# Side-chain variants of a minibinder against a phage-related protein

The starting design is a 77-residue minibinder that sits with one strand alongside a strand of its target, a phage-related protein from Enterobacteriaceae (possibly a single domain of it). All structures and binding effects described here are model predictions, not experimental results.

Target sequence: MKERGMIFNAEMVRAILDGRKTQTRRPVKFPLIDKNMGCELAGNELAGELAAHNYWNSPYGKPGDRIWVRETFRVHSRATDVATLVYRASVRNSWTEQTHRVPVAVCNTPATPEKWTPSIHMPRWASRITLEITGVRVERLKRLPEFELSALSASTQLLNPTPKQRE

Starting design: GLPESIELDRESIRAMLKKRGLSDLNIDDYKFYQVDLDDEEYYFMAKGKDFFYIDPDGKIIPIIGASTIEEAIKALQ

In silico complex, binder last:
Amino acid sequence: MKERGMIFNAEMVRAILDGRKTQTRRPVKFPLIDKNMGCELAGNELAGELAAHNYWNSPYGKPGDRIWVRETFRVHSRATDVATLVYRASVRNSWTEQTHRVPVAVCNTPATPEKWTPSIHMPRWASRITLEITGVRVERLKRLPEFELSALSASTQLLNPTPKQRE
Amino acid sequence: GLPESIELDRESIRAMLKKRGLSDLNIDDYKFYQVDLDDEEYYFMAKGKDFFYIDPDGKIIPIIGASTIEEAIKALQ
Repeated sequence: MKERGMIFNAEMVRAILDGRKTQTRRPVKFPLIDKNMGCELAGNELAGELAAHNYWNSPYGKPGDRIWVRETFRVHSRATDVATLVYRASVRNSWTEQTHRVPVAVCNTPATPEKWTPSIHMPRWASRITLEITGVRVERLKRLPEFELSALSASTQLLNPTPKQRE
Repeated sequence: GLPESIELDRESIRAMLKKRGLSDLNIDDYKFYQVDLDDEEYYFMAKGKDFFYIDPDGKIIPIIGASTIEEAIKALQ
């Protein structure tokens, strides 16, 4: 199992939390380059590899791998045992929905009520959304005379309950 | 409002990647950008409408939901 961070914009974060987003898609233009051979890899060849559970050339990884979501946040307050974080994507939501609590022992950042931490600086301990890849597939989007435009899609499931689900 | 982005030339790309341990990265299919924000330099790469942040340690981090350099910059904020 591999875990890696990815930056999601606020709309994508809200879509995940609302249960509206279960796939992440990236438009790609085939052919690609095979990581081992250095030769061209056509979309039907990658699709065949994925169908055979060969994920060597998968840019998303494989089922069971995890993605932790990086988003803009700040440390709202630090209590004796917990630090309360807030997220820019959820500032219009209820207090319960917009906050996430972590043990104060792992939060090495002081409270910053007026300054947001950019997503690129989000540490793993601050992430409230972890996704597990459940499938990777090639989807056909467009066919042109010289090439095929497709998407590489990773199906995911949310591993943490949302704030609504915890209530 | 948005900070200006500067598209890097090949020599600047190679120098930036070398400092990050990415000298072996195939750069031919990517565009690379430098963005100055709050007195820090940030580096991005793009293949078509797919955008990535390149951190100082050489990790390449996808930016989901961004299809332009402007959207990629906004996703940091």

Binder residues Ile61 to Gly65 follow target residues Met6 to Asn9, joined by backbone hydrogen bonds. The binder's C-terminal helix, Tyr42 and Tyr53 meet the target patch of Ser119, Ile120 and His121, while binder Asp50 and Phe52 lie against target Arg26. Each mutant is compared with the reference, the best design up to that point.

1. D24H changes a binder loop aspartate that has no lasting contact with the target. Computed binding is essentially unchanged, and the starting design remains the reference. His24 also stays clear of the target, which probably explains why the lost charge matters so little.

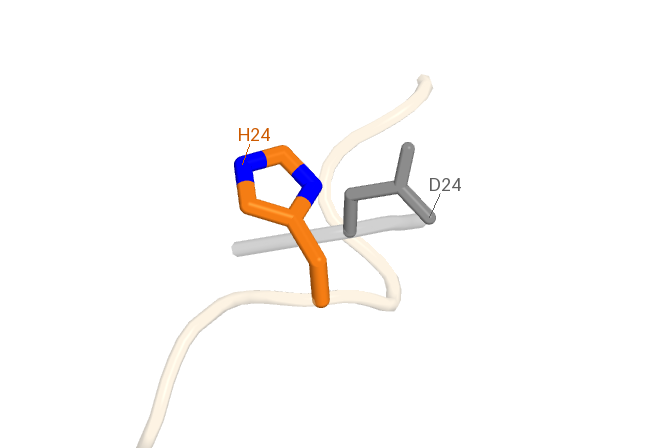
D24H, with the old side chain gray and the new one orange; target residues, blue in close-ups, are too distant to appear here. Here and below, any dashes link polar atoms that lie close in one sampled model; a bond that most other predictions lack is treated as absent in the text.

2. P62K replaces a proline in the binder's fourth strand that rests on target Met6 and shares a backbone hydrogen bond with target Ile7. Computed binding goes down sharply, and the edit is dropped. The mutant cannot be placed reliably. Proline's ring may hold the backbone in a pairing geometry that flexible lysine does not maintain.

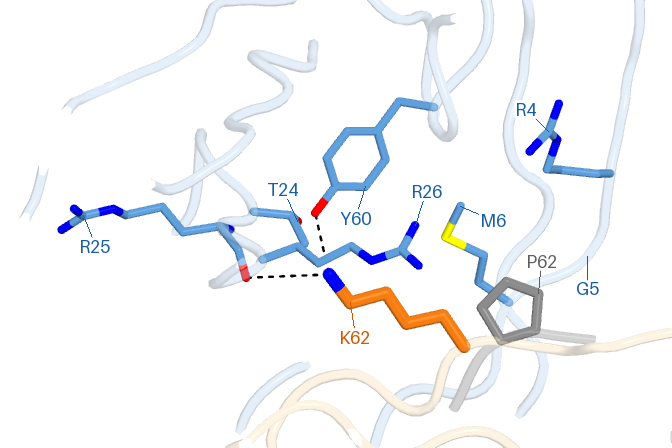
P62K among target residues including Gly5, Met6, Arg26 and Tyr60.

3. I64S alters a binder loop residue that nestles against target Met6, Ile7, Phe8 and Thr24, with backbone hydrogen bonds to Ile7 and Asn9. By the model, the mutant is far less likely to bind, so Ile64 stays. No dependable complex emerges, but small, polar serine would presumably leave this largely hydrophobic surface uncovered.

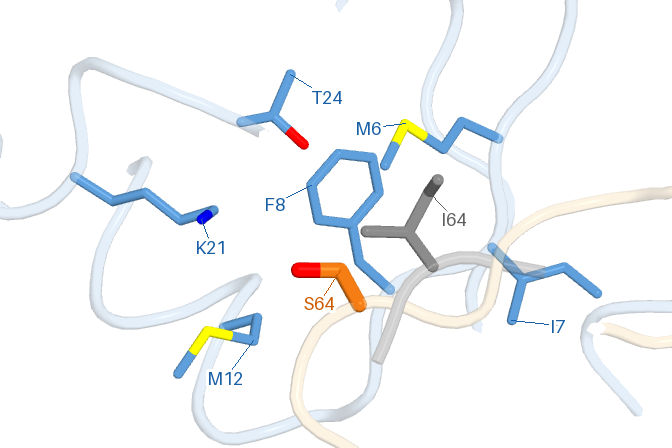
I64S with nearby target residues, including Met6, Phe8, Met12 and Thr24.

4. G65T adds a side chain to the next binder loop residue, whose backbone hydrogen-bonds to target Asn9. Computed binding falls steeply, and glycine is retained. The mutant's position is uncertain. Branched threonine may crowd the target or resist a backbone conformation that comes easily to glycine.

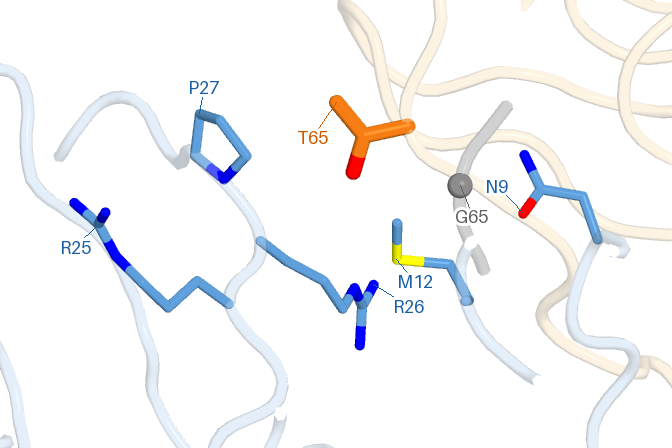
G65T laid onto the earlier design's pose, near target Asn9, Met12 and Arg25.

5. L76F enlarges a residue at the end of the binder's second helix, where leucine touches target Ile120 and hydrogen-bonds through its backbone to Thr72 and Ser119. The model rates the mutant less likely to bind, and it is set aside. With no trustworthy structure to inspect, one plausible reading is that the aromatic ring needs more room than the site offers.

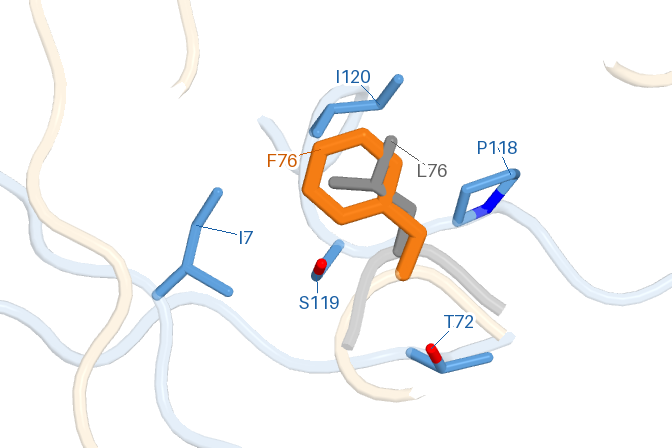
L76F beside target Ile7, Thr72, Pro118, Ser119 and Ile120.

6. A75N changes the preceding helix residue, an alanine that touches target Asn9 and makes a backbone hydrogen bond to Ser119. Computed binding goes up, and this mutant becomes the reference. Asn75 lies against target Ile7 and Ile120 and hydrogen-bonds to Ser119, suggesting that an amide suits this partly polar spot. Nearby, binder Tyr42 moves its packing from target Ile120 to His121, binder Phe44 reaches Ile120, and binder Leu76 loses its backbone bonds to the target.

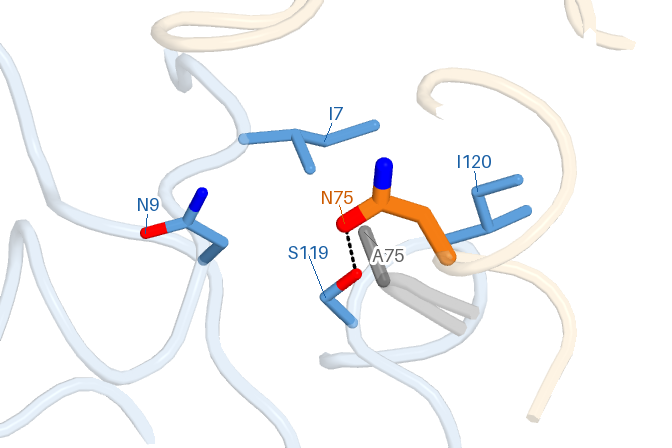
A75N with target Ile7, Asn9, Ser119 and Ile120.

7. I64G removes the binder side chain that, in the new reference, covers target Met6, Phe8 and Thr24 beside a backbone bond to Ile7. A large drop in computed binding follows, and the reference stands. The model finds no convincing arrangement. Glycine probably both forfeits the hydrophobic contact and loosens the loop.

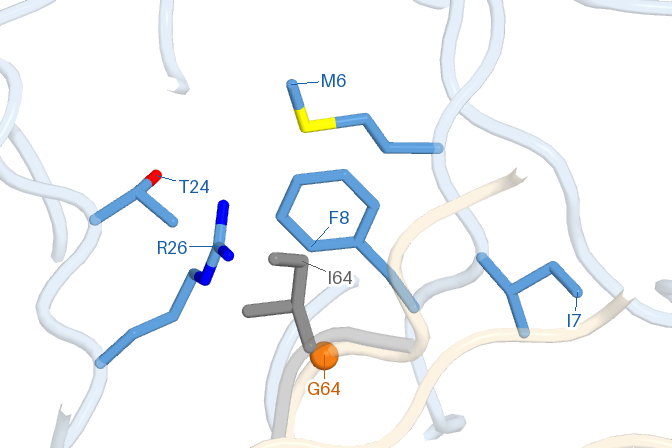
I64G overlaid on the earlier design's pose, with target Met6, Ile7, Phe8, Thr24 and Arg26.

8. I61Y puts an aromatic ring in the binder's fourth strand, where isoleucine contacts target Ile7 and Arg70. This mutant is much less likely to bind, by the model, and is not kept. Its placement is unresolved, though the longer tyrosine could prevent the two strands from approaching closely.

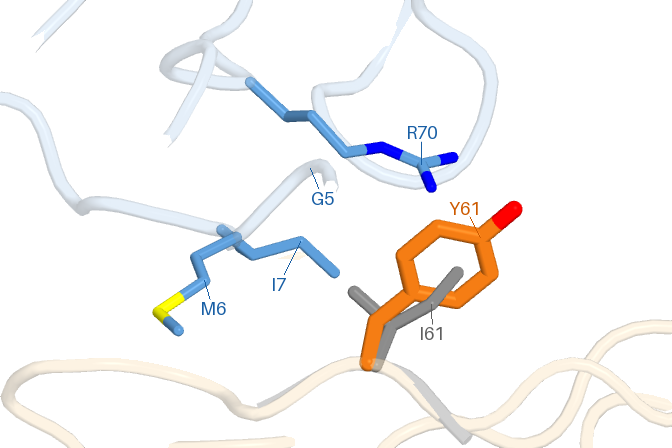
I61Y laid onto the earlier design's pose, beside target Gly5, Met6, Ile7 and Arg70.

9. G65D places a carboxylate at the binder glycine, which now only grazes target Asn9 and Met12. Computed binding goes far down, and Gly65 stays. No reliable contacts can be read. Since neutral threonine and charged aspartate both fare badly, the likely requirement is glycine's small size or backbone freedom.

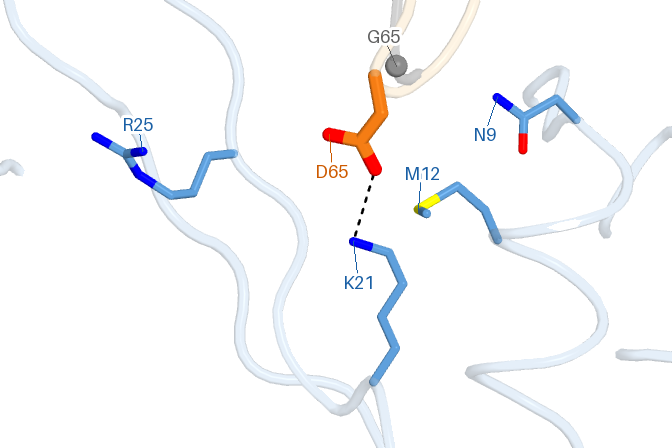
G65D near target Asn9, Met12, Lys21 and Arg25.

10. D50W replaces an aspartate in the binder's third strand that, in this reference, just brushes target Arg26 and Pro27. Computed binding holds about level, and the edit is not carried forward. Trp50 meets target Pro27 and Leu141 as the binder shifts, with its Ile64 gaining contact with target Ile7 and its Ile61 leaving target Arg70. The gains and losses may simply cancel.

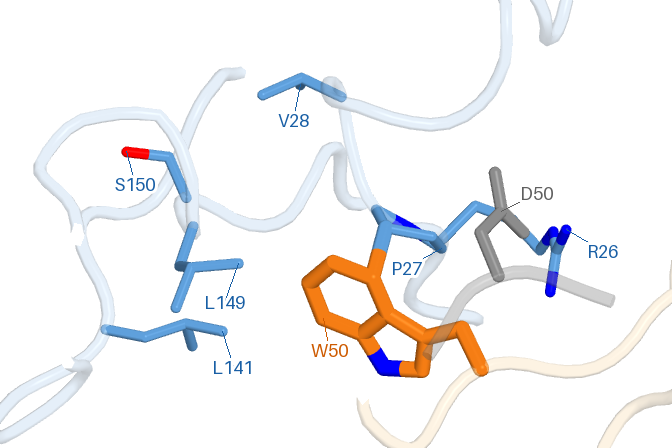
D50W with target residues including Arg26, Pro27 and Leu141.

11. P62E introduces an acid at the binder proline that sits against target Met6 and pairs with the Ile7 backbone. By the model, the mutant is less likely to bind, so proline remains. The complex is poorly defined. Both glutamate and lysine are unfavorable here, which points to loss of the ring more than to the sign of the charge.

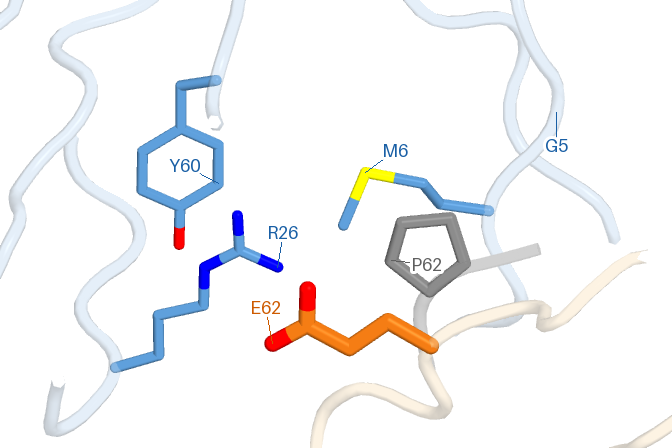
P62E beside target Gly5, Met6, Arg26 and Tyr60.

12. I64S is now made alongside Asn75, with binder Ile64 touching target Met6, Phe8 and Thr24 and bonded to the Ile7 backbone. Computed binding drops heavily, leaving the reference in place. Again there is no credible bound structure, and Asn75 apparently cannot compensate for the missing hydrophobic bulk.

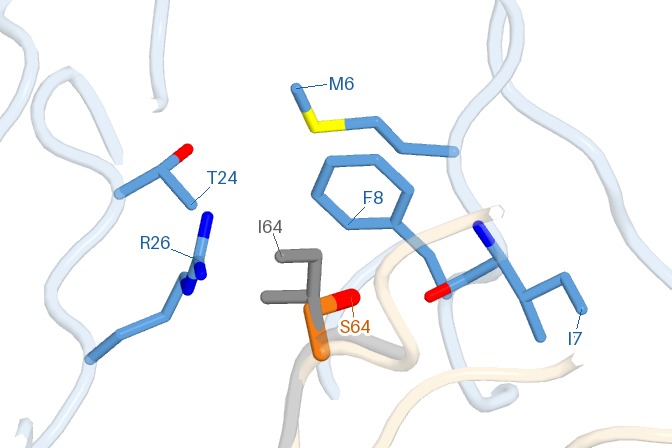
I64S superimposed on the earlier design's pose, with target Met6, Ile7, Phe8, Thr24 and Arg26.

13. I64E offers a longer, charged side chain in place of the same isoleucine over target Met6, Phe8 and Thr24. The model finds the mutant far less likely to bind, and it is discarded. Its geometry is uncertain, but burying a carboxylate on a nonpolar surface is usually costly. Together with serine and glycine, it suggests that the site needs hydrophobic character as well as volume.

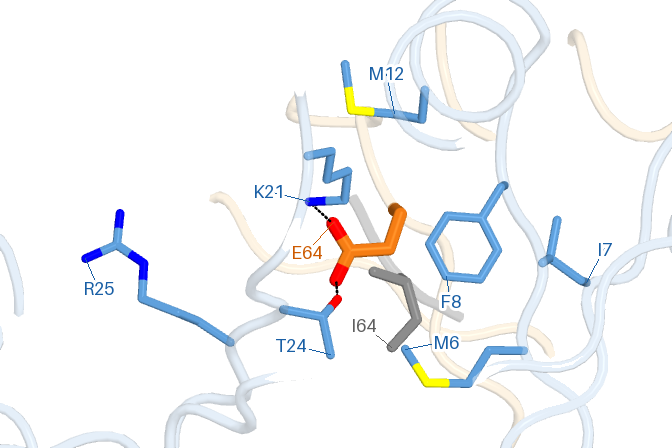
I64E among target residues including Met6, Phe8, Met12 and Thr24.

14. L76V shortens the binder helix residue whose remaining contact is with target Ile120. Computed binding goes up strongly, and the mutant, carrying A75N and L76V, becomes the reference. Val76 touches both target Ile7 and Ile120, and its backbone hydrogen-bonds to Ser119. Binder Tyr42 regains target Ile120 as Phe44 leaves it, and binder Ile64 regains target Ile7. Binder Asn75 trades its Ile7 contact and Ser119 bond for a hydrogen bond to target Asn9. A compact side chain seems to let the helix end seat more closely, consistent with the decline seen for phenylalanine.

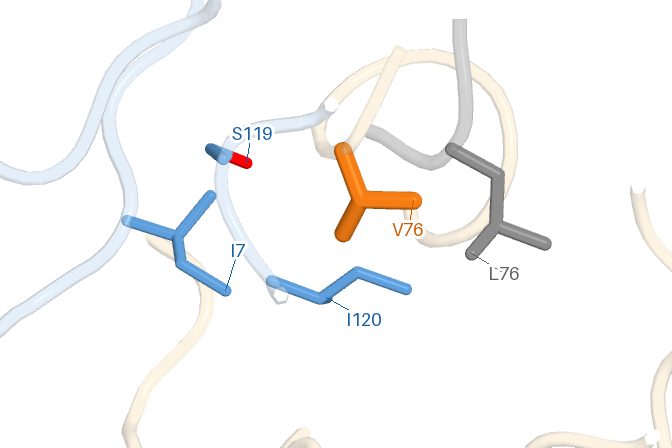
L76V, with the old binder laid onto the new pose, beside target Ile7, Ser119 and Ile120.

15. Y42H puts a smaller ring in the binder's second strand, where tyrosine lies against target Ile120 and His121 and hydrogen-bonds to the latter. The mutant is about as likely to bind, by the model, and the reference is unchanged. His42 only skims those residues, binder Pro62 picks up target Arg4, and binder Val76 loses its bond to the Ser119 backbone. The tyrosine's contacts thus appear dispensable.

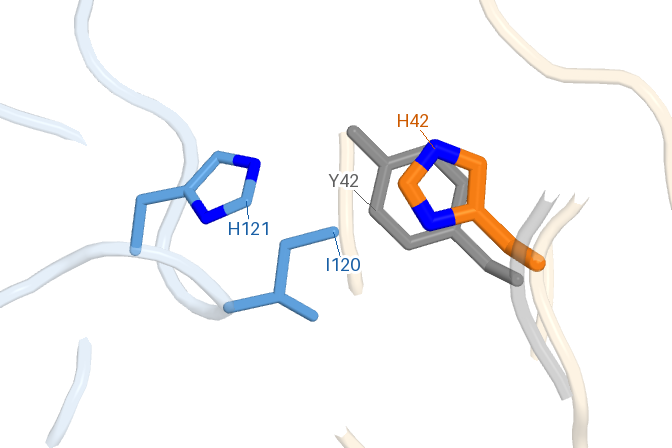
Y42H next to target Ile120 and His121.

16. Y42I substitutes a branched aliphatic side chain for the same tyrosine, which touches target Ile120 and bonds to His121. Computed binding rises, and the edit is kept. Ile42 rests against Ile120, while binder Glu40 takes up hydrogen bonding to His121. Binder Lys47 and Tyr53 gain contacts with target Lys29 and Ile7, respectively, and binder Asn75 loses its bond to Asn9. Isoleucine may match the nonpolar Ile120 better than either ring does, although the surrounding adjustments could also contribute.

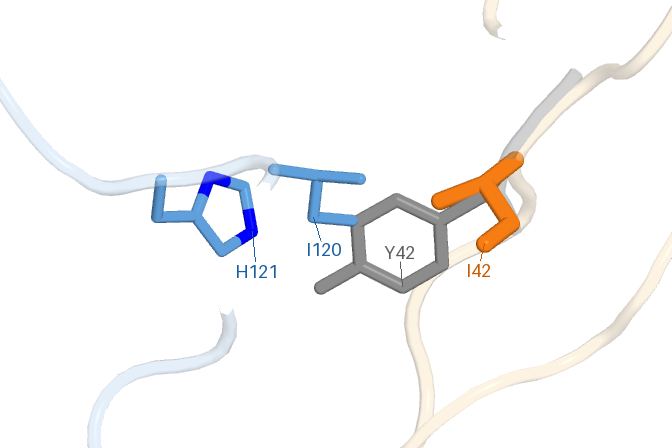
Y42I next to target Ile120 and His121.

The best design of the series combines A75N, L76V and Y42I. Its computed binding is far above that of the starting design, and its interface is predicted with confidence.

Final design: GLPESIELDRESIRAMLKKRGLSDLNIDDYKFYQVDLDDEEIYFMAKGKDFFYIDPDGKIIPIIGASTIEEAIKNVQ

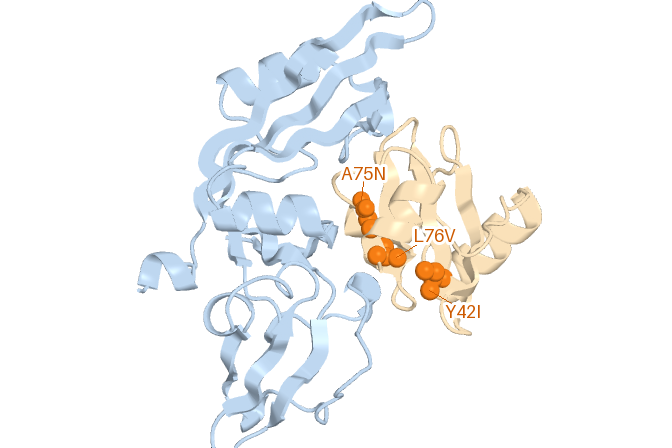
The whole final complex, with the target pale blue, the binder pale orange and the side chains that differ from the start as orange spheres.

The predictions favor a binder that pairs its backbone with target Ile7 and covers the adjoining hydrophobic surface. On the binder, that means isoleucine over a large aromatic at position 61, proline over a charged residue at 62, hydrophobic bulk at 64 and glycine at 65. Shrinking Ile64 or making it polar is consistently disfavored, as is adding a side chain to Gly65.

Around target Ser119 and Ile120, the predictions favor modest side chains: an amide at binder position 75, compact valine at 76 and aliphatic isoleucine at 42. Extra bulk at 76 is best avoided. Binder positions 24 and 50 each tolerate the one substitution tried, without predicted benefit.